Researcher: The starting design is a 72-residue minibinder against a leucine-rich repeat domain-containing protein from Candidatus Lokiarchaeota archaeon.

Target sequence: MSDIKFVEYKGVKYKILSDPDHMDFLNLSGLDIEDITDVKNLEKVKNLKSLILKDNRITKIAGLGNLMDLEYLILNGNNIRKIEGLDKLKS

Starting design: DETYNIFKIALKTKKKAEKLRKEIEEILGGNILVFFEAKMKKNPLYVFAPKNASKELLDKVEEKIGKEWKKQ

Here is the predicted structure of the unmutated complex.
């Protein structure tokens, strides 16, 4: 099934690109995101491997808990001060 | 105020993760934190660079990590 998966931010849908043999990819760069939890349905994306959040205004890593299986995560160009989701990497 | 630039990339082998770690440390120099995941599954490499790290060097790190990701 070639399902089209979307997340939503401020009323705009952003498409998750899927390749059966490679990776699920979502680019949310440059959207002035301050709080990752404002991205609707992001926590529901099961097969997401790559997430680009470059050049936003994110201050904490929240809402990524069910995305711990991410293999590629780009968060440069933000203002991240709290890294609570990463503490679980030790277990 | 401590803020970070954060990159994560999972690598197929520990050897690749160790090699990439060294390359990133060469680009960014001393004041960074680079970790392997201790459990070895997927061999995640984390880079935490401070806010005041050079944008030019951060762009080089992003490019290097992106190239490595595309090879896998």
């Amino acid at each position: 099934m070639s399902d089209i998966k979307f997340v939503e931010y401020k009323g705009v849908k952003y498409k998750i690109l899927s390749d059966p043999d490679h990776m699920d990819f979502l680019n949310l760069s440059g959207l002035d995101i301050e709080d990752i939890t404002d991205v609707k349905n992001l926590e529901k994306v099961k097969n997401l491997k790559s997430l680009i959040l470059k050049d936003n205004r994110i201050t904490k890593i929240a809402g990524l808990g069910n995305l711990m299986d991410l293999e590629y995560l780009i968060l440069n160009g933000n203002n991240i001060r709290k890294i609570e989701g990463l503490d679980k990497l030790k277990s | 105020d401590e803020t970070y630039n954060i990159f994560k990339i999972a690598l197929k082998t520990k050897k690749k993760a160790e090699k990439l770690r060294k390359e990133i440390e060469e680009i960014l120099g001393g004041n960074i934190l680079v970790f392997f995941e201790a459990k070895m599954k997927k061999n995640p490499l984390y880079v935490f660079a401070p806010k005041n790290a050079s944008k030019e060097l951060l762009d080089k790190v992003e490019e290097k990590i992106g190239k490595e990701w595309k090879k896998q």

How does the binder sit?

Modeller: Every structure and binding effect described here is computed, not measured. The binder's first strand and the loop before it run along the target, with Tyr4, Ile6, Lys8 and Ala10 making backbone-to-backbone hydrogen bonds to target Ile80, Leu75, Leu73 and Glu71, respectively. From the binder's third strand, Tyr46 and Phe48 cover the target's hydrophobic Ile83, Leu86 and Leu89. On the binder's second helix, Glu62 forms a salt bridge with target Lys54, while Ile65 and Trp69 rest against target Tyr72.

Researcher: With that as the incumbent, what does Gly66→Phe in the second helix do?

Modeller: It is expected to hurt. Glycine only grazes target Tyr72, whereas phenylalanine presses against it. Meanwhile, binder Glu62 loses its packing against target Lys54, and binder Trp69 moves its hydrogen bond from target Ser50 to Glu71. The ring may crowd a spot where the helix needs to lie close.

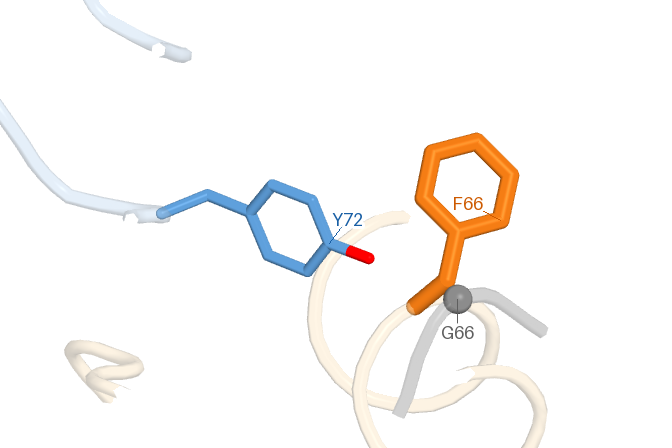
Gly66→Phe beside target Tyr72, with the old side chain gray, the new one orange and the target blue. The close-ups each come from a single predicted structure, whose polar contacts are dashed; some don't hold up in repeat predictions, and the text doesn't count them.

Researcher: And Gly66→Ile at the same position?

Modeller: That is expected to hurt badly. Isoleucine also meets target Tyr72, and binder Trp69 switches partners in the same way. Both results suggest there is little room here. Isoleucine branches right beside the backbone, which may make its bulk harder to turn aside.

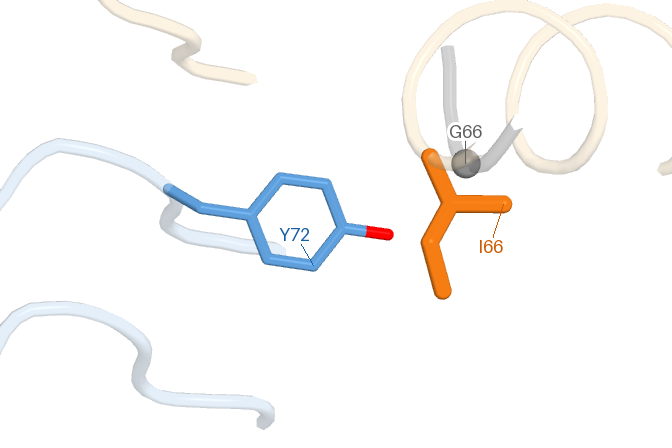
Gly66→Ile beside target Tyr72.

Researcher: What about Trp69→Leu, further along that helix?

Modeller: The substitution is expected to hurt a great deal. Tryptophan lies against target Met23, Glu71 and Tyr72 and hydrogen-bonds to Ser50. With leucine, the binder cannot be placed reliably. A smaller side chain with no hydrogen-bond donor probably cannot anchor the helix as the broad indole ring does.

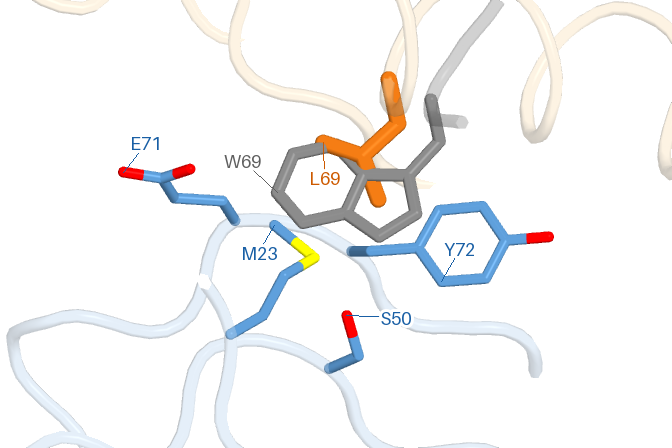
Trp69→Leu with target Met23, Ser50, Glu71 and Tyr72.

Researcher: How does Ile6→Val + Phe7→Gln + Ala10→Phe + Glu37→Phe fare, with three changes in the first strand and one in a loop?

Modeller: Together they are expected to hurt. The strand keeps its backbone pairing, Val6 adds a hydrogen bond to target Asn76, Gln7 reaches target Ile74, and Phe10 spreads onto target Asp69 and Leu70. However, position 37 loses its faint contact with target Lys90, and binder Tyr4 leaves target Ile83. No single substitution can be blamed.

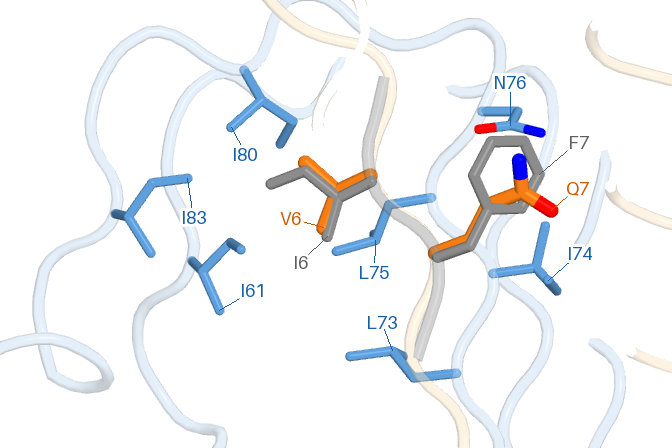
Ile6→Val + Phe7→Gln near target Ile74, Leu75, Asn76 and Ile80.

Researcher: What happens with Glu62→Arg in the second helix?

Modeller: It is expected to hurt severely. Glutamate pairs with target Lys54, touches Ile74 and hydrogen-bonds to Asn76, while the arginine variant has no dependable modelled placement. The likely reason is that a positive charge facing the lysine turns attraction into repulsion.

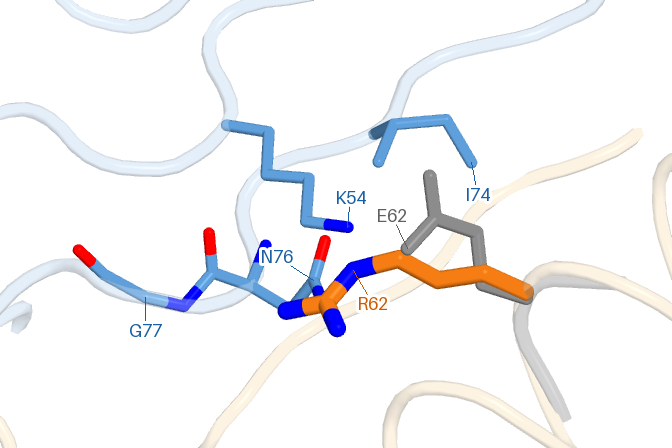
Glu62→Arg laid onto the earlier design's pose, near target Lys54, Ile74 and Asn76.

Researcher: And Ile6→Glu + Phe7→Leu + Lys39→Glu + Gly66→Glu, spread over strand, loop and helix?

Modeller: This set is expected to hurt greatly, and where the binder would sit is uncertain. Glu6 puts a charge where isoleucine nestles against target Leu75 and Ile80, and Glu66 adds bulk near target Tyr72. Either could be costly, but neither is separated from replacing Phe7, which touches target Asn76, or Lys39, which has no lasting contact.

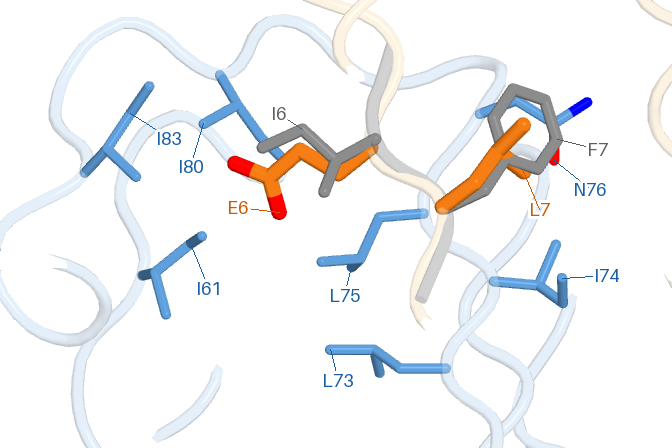
Ile6→Glu + Phe7→Leu laid onto the earlier design's pose, near target Leu75, Asn76 and Ile80.

Researcher: What does Glu62→Gln do?

Modeller: Glutamine is expected to hurt. It still touches target Ile74 and hydrogen-bonds to Lys54, but the salt bridge and the bond to target Asn76 are gone. Since the two side chains are nearly the same size, the negative charge appears to matter.

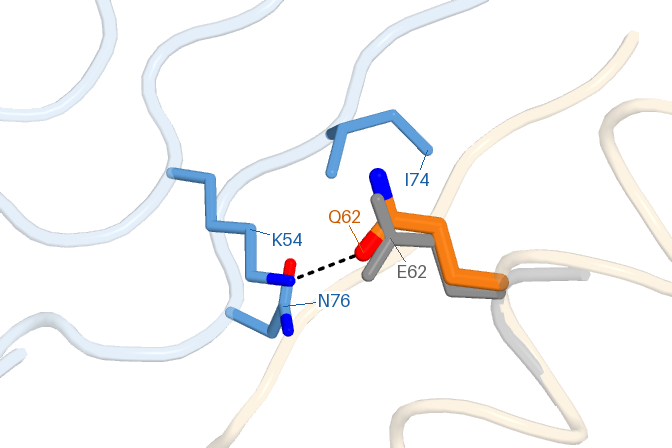
Glu62→Gln with target Lys54, Ile74 and Asn76.

Researcher: How about Lys8→Met in the first strand?

Modeller: This one is expected to help, and it becomes the incumbent. Lysine's hydrogen bond to the backbone of target Leu70 is lost, but the backbone pairing with target Leu73 survives, and methionine settles against target Leu73, Leu86 and Leu89. Binder Val34 and Phe36 also reach target Ile83. A flexible, nonpolar side chain probably suits this leucine cluster because it fills the space without burying a charge.

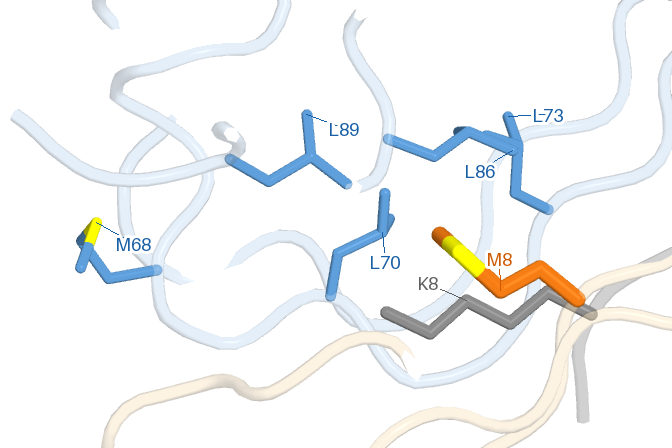
Lys8→Met among target Leu70, Leu73, Leu86 and Leu89.

Researcher: With Met8 carried forward, what about Ile65→Leu in the second helix?

Modeller: The swap is expected to hurt. Both side chains only brush target Tyr72 in this background, so the local contacts explain little. Further away, binder Tyr4 loses target Arg81, and binder Val34 and Phe36 lose target Ile83, all contacts that arrive with Met8.

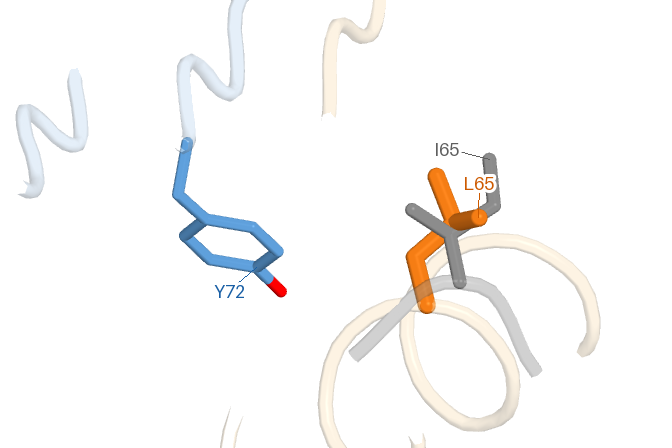
Ile65→Leu beside target Tyr72.

Researcher: And Thr3→Glu in the opening loop?

Modeller: It is expected to hurt. Threonine rests against target Arg81, and glutamate keeps that contact, adds a salt bridge and touches target Asn79. Yet the same contacts of binder Tyr4, Val34 and Phe36 disappear. A salt bridge on a loop may gain little, since water competes for both charges.

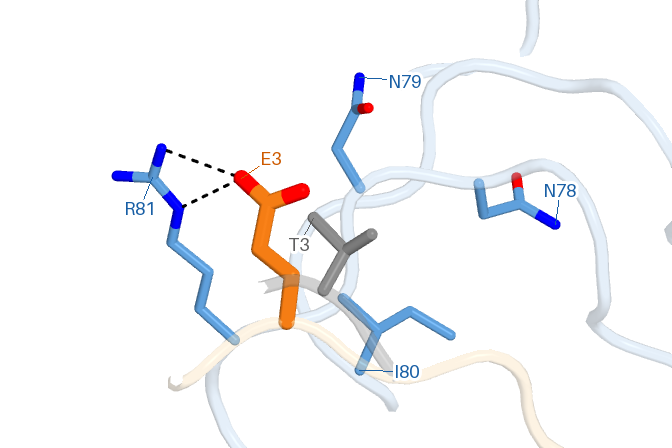
Thr3→Glu with target Asn79, Ile80 and Arg81.

Researcher: What comes of Asp1→Glu + Asn5→Asp + Ile6→Leu + Trp69→Tyr, in the opening loop, first strand and second helix?

Modeller: The combination is expected to hurt a lot. Position 1 loses a faint contact with target Arg81, Asp5 keeps asparagine's contacts with target Asn76 and Gly77, and Leu6 trades target Ile80 for Ile61. Tyr69 still meets target Glu71 and Tyr72 and hydrogen-bonds to Ser50, but it misses target His22, which tryptophan reaches. The smaller ring or the shifted strand packing could be responsible, though this variant isolates neither.

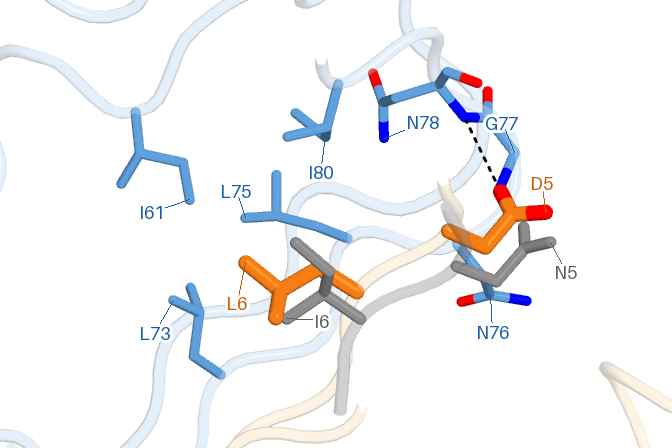
Asn5→Asp + Ile6→Leu near target Ile61, Leu75, Asn76, Gly77 and Ile80.

Researcher: How does Ile9→Val in the first strand compare with the incumbent?

Modeller: Valine is expected to hurt. Both residues lie against target Tyr72, but with one carbon fewer, valine may cover the ring less fully. Binder Tyr4, Val34 and Phe36 lose the same contacts again, a pattern too common to identify the cause.

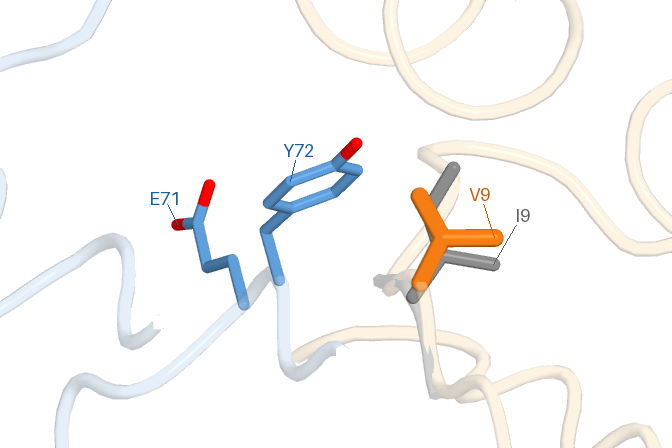
Ile9→Val with target Glu71 and Tyr72.

Researcher: What about Thr3→Val + Lys42→His + Glu62→Gln + Lys70→Leu, two in loops and two in the second helix?

Modeller: They are expected to make little difference overall, so the incumbent stays. Val3 touches target Asn79 instead of Arg81, and Leu70 keeps lysine's contact with target His22. His42 gives up a salt bridge to target Asp69 but also avoids the like charge of target Lys49. Gln62 hydrogen-bonds to target Lys54 in place of the salt bridge. Since Glu62→Gln alone is unfavorable in the starting design, something here may offset it, possibly the Met8 background.

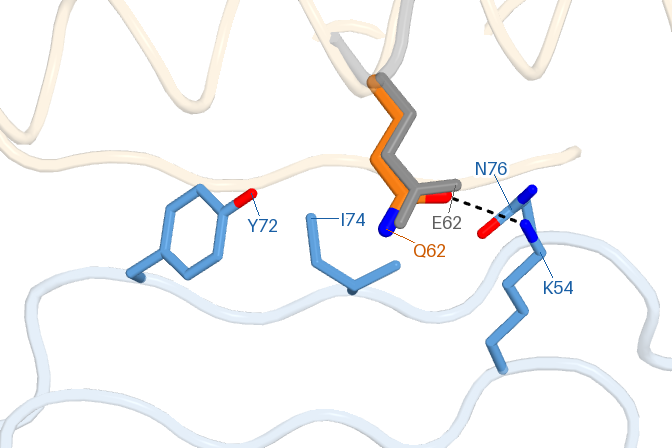
Glu62→Gln with target Lys54, Tyr72, Ile74 and Asn76.

Researcher: And Leu45→Val in the third strand?

Modeller: That change is expected to hurt. Leucine leans on target Glu71, while valine makes no persistent contact with the target. The shorter side chain probably cannot span the gap.

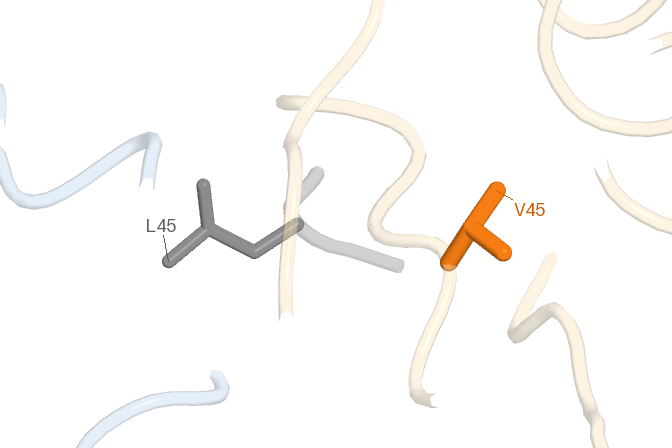
Leu45→Val, with the old binder laid onto the new pose and no target residue close enough to draw.

Researcher: What does the loop substitution Lys42→Thr do?

Modeller: It is expected to hurt. Lysine sits near the positive target Lys49 but forms a salt bridge with target Asp69, and threonine engages neither. Losing the attraction may cost more than relieving the repulsion gains. The His42 variant loses that bridge too, but has other substitutions that could compensate.

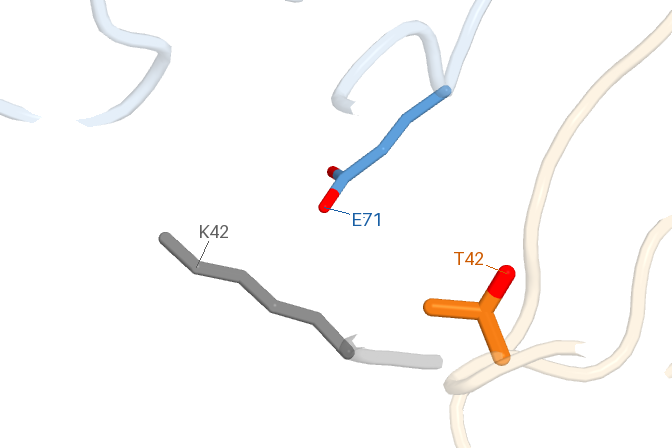
Lys42→Thr near target Glu71, with the old binder laid onto the new pose.

Researcher: How does Phe35→Glu + Leu45→Arg + Val47→Ile + Glu62→Asp fare, across the second and third strands and the second helix?

Modeller: This variant is expected to help, and it takes over as the incumbent. Glu35 touches target Ile83, where phenylalanine has no stable contact. Arg45 exchanges leucine's packing against target Glu71 for hydrogen bonds to the backbone of target Met68 and Leu70, a role suited to a long side chain tipped with donors. Ile47 keeps valine's contact with target Leu86, and Asp62 preserves the salt bridge to target Lys54 with a shorter reach. The new hydrogen bonds plausibly contribute, but the credit belongs to the set.

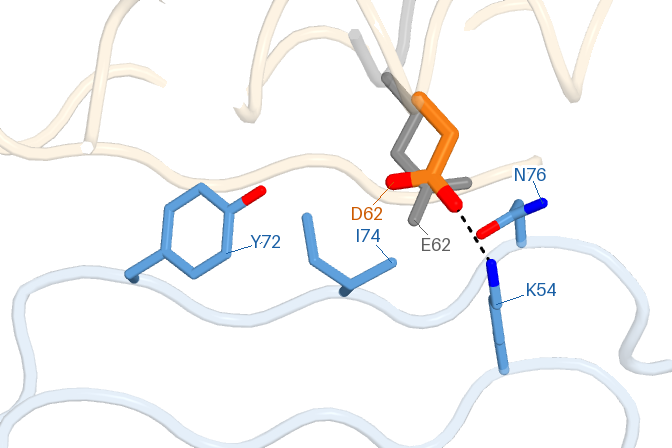
Glu62→Asp with target Lys54, Tyr72, Ile74 and Asn76.

Researcher: With those four carried forward, what about Phe7→Ser in the first strand?

Modeller: Serine is expected to hurt. Phenylalanine lies across target Ile74 and Asn76, which serine hardly reaches, and binder Ile9 and Gly66 lose their contacts with target Tyr72. A new salt bridge from binder Asp59 to target Lys54 apparently does not make up for the missing ring.

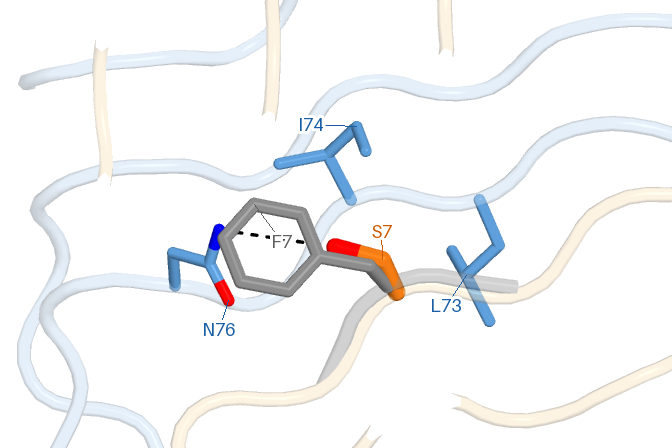
Phe7→Ser with target Leu73, Ile74 and Asn76.

Researcher: Which design is best overall?

Modeller: It is the one carrying Lys8→Met + Phe35→Glu + Leu45→Arg + Val47→Ile + Glu62→Asp. Relative to the start, these substitutions are expected to help greatly, and the interface is predicted with confidence.

Final design: DETYNIFMIALKTKKKAEKLRKEIEEILGGNILVEFEAKMKKNPRYIFAPKNASKELLDKVDEKIGKEWKKQ

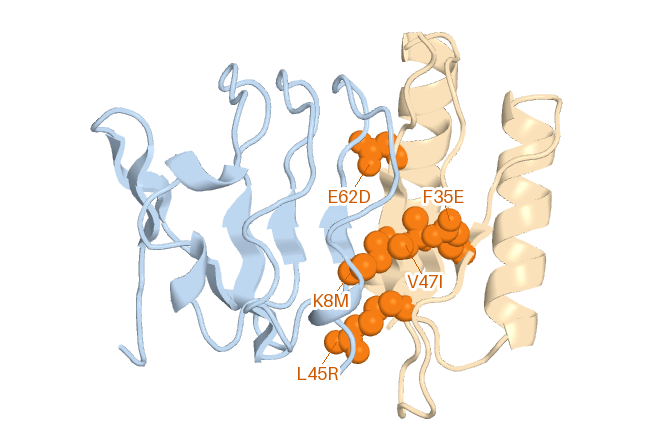
The whole final complex, with the target pale blue, the binder pale orange and side chains that differ from the start as orange spheres.

Researcher: What does this target want from a binder?

Modeller: The predictions favor backbone pairing through binder positions 4, 6, 8 and 10, supported by substantial nonpolar side chains. The clearest gain is methionine at 8, facing the target's leucine cluster. Phenylalanine at 7 covers target Ile74 and Asn76, and isoleucine at 9 meets target Tyr72. Ile6 stays against target Leu75, though its alternatives appear only in combinations.

On the binder's helix, they favor an acidic residue at 62 opposite target Lys54, with Ile65, a tiny Gly66 and a broad Trp69 around target Tyr72. Binder position 45 seems to need reach, and arginine there is favored as part of a set with Glu35, Ile47 and Asp62.

The binder changes to avoid are a positive charge at 62, bulk at 66, smaller side chains at 7, 9, 45 or 69, and threonine in place of Lys42. An added contact is not enough by itself, as Phe66 and Glu3 each make one and are still expected to hurt.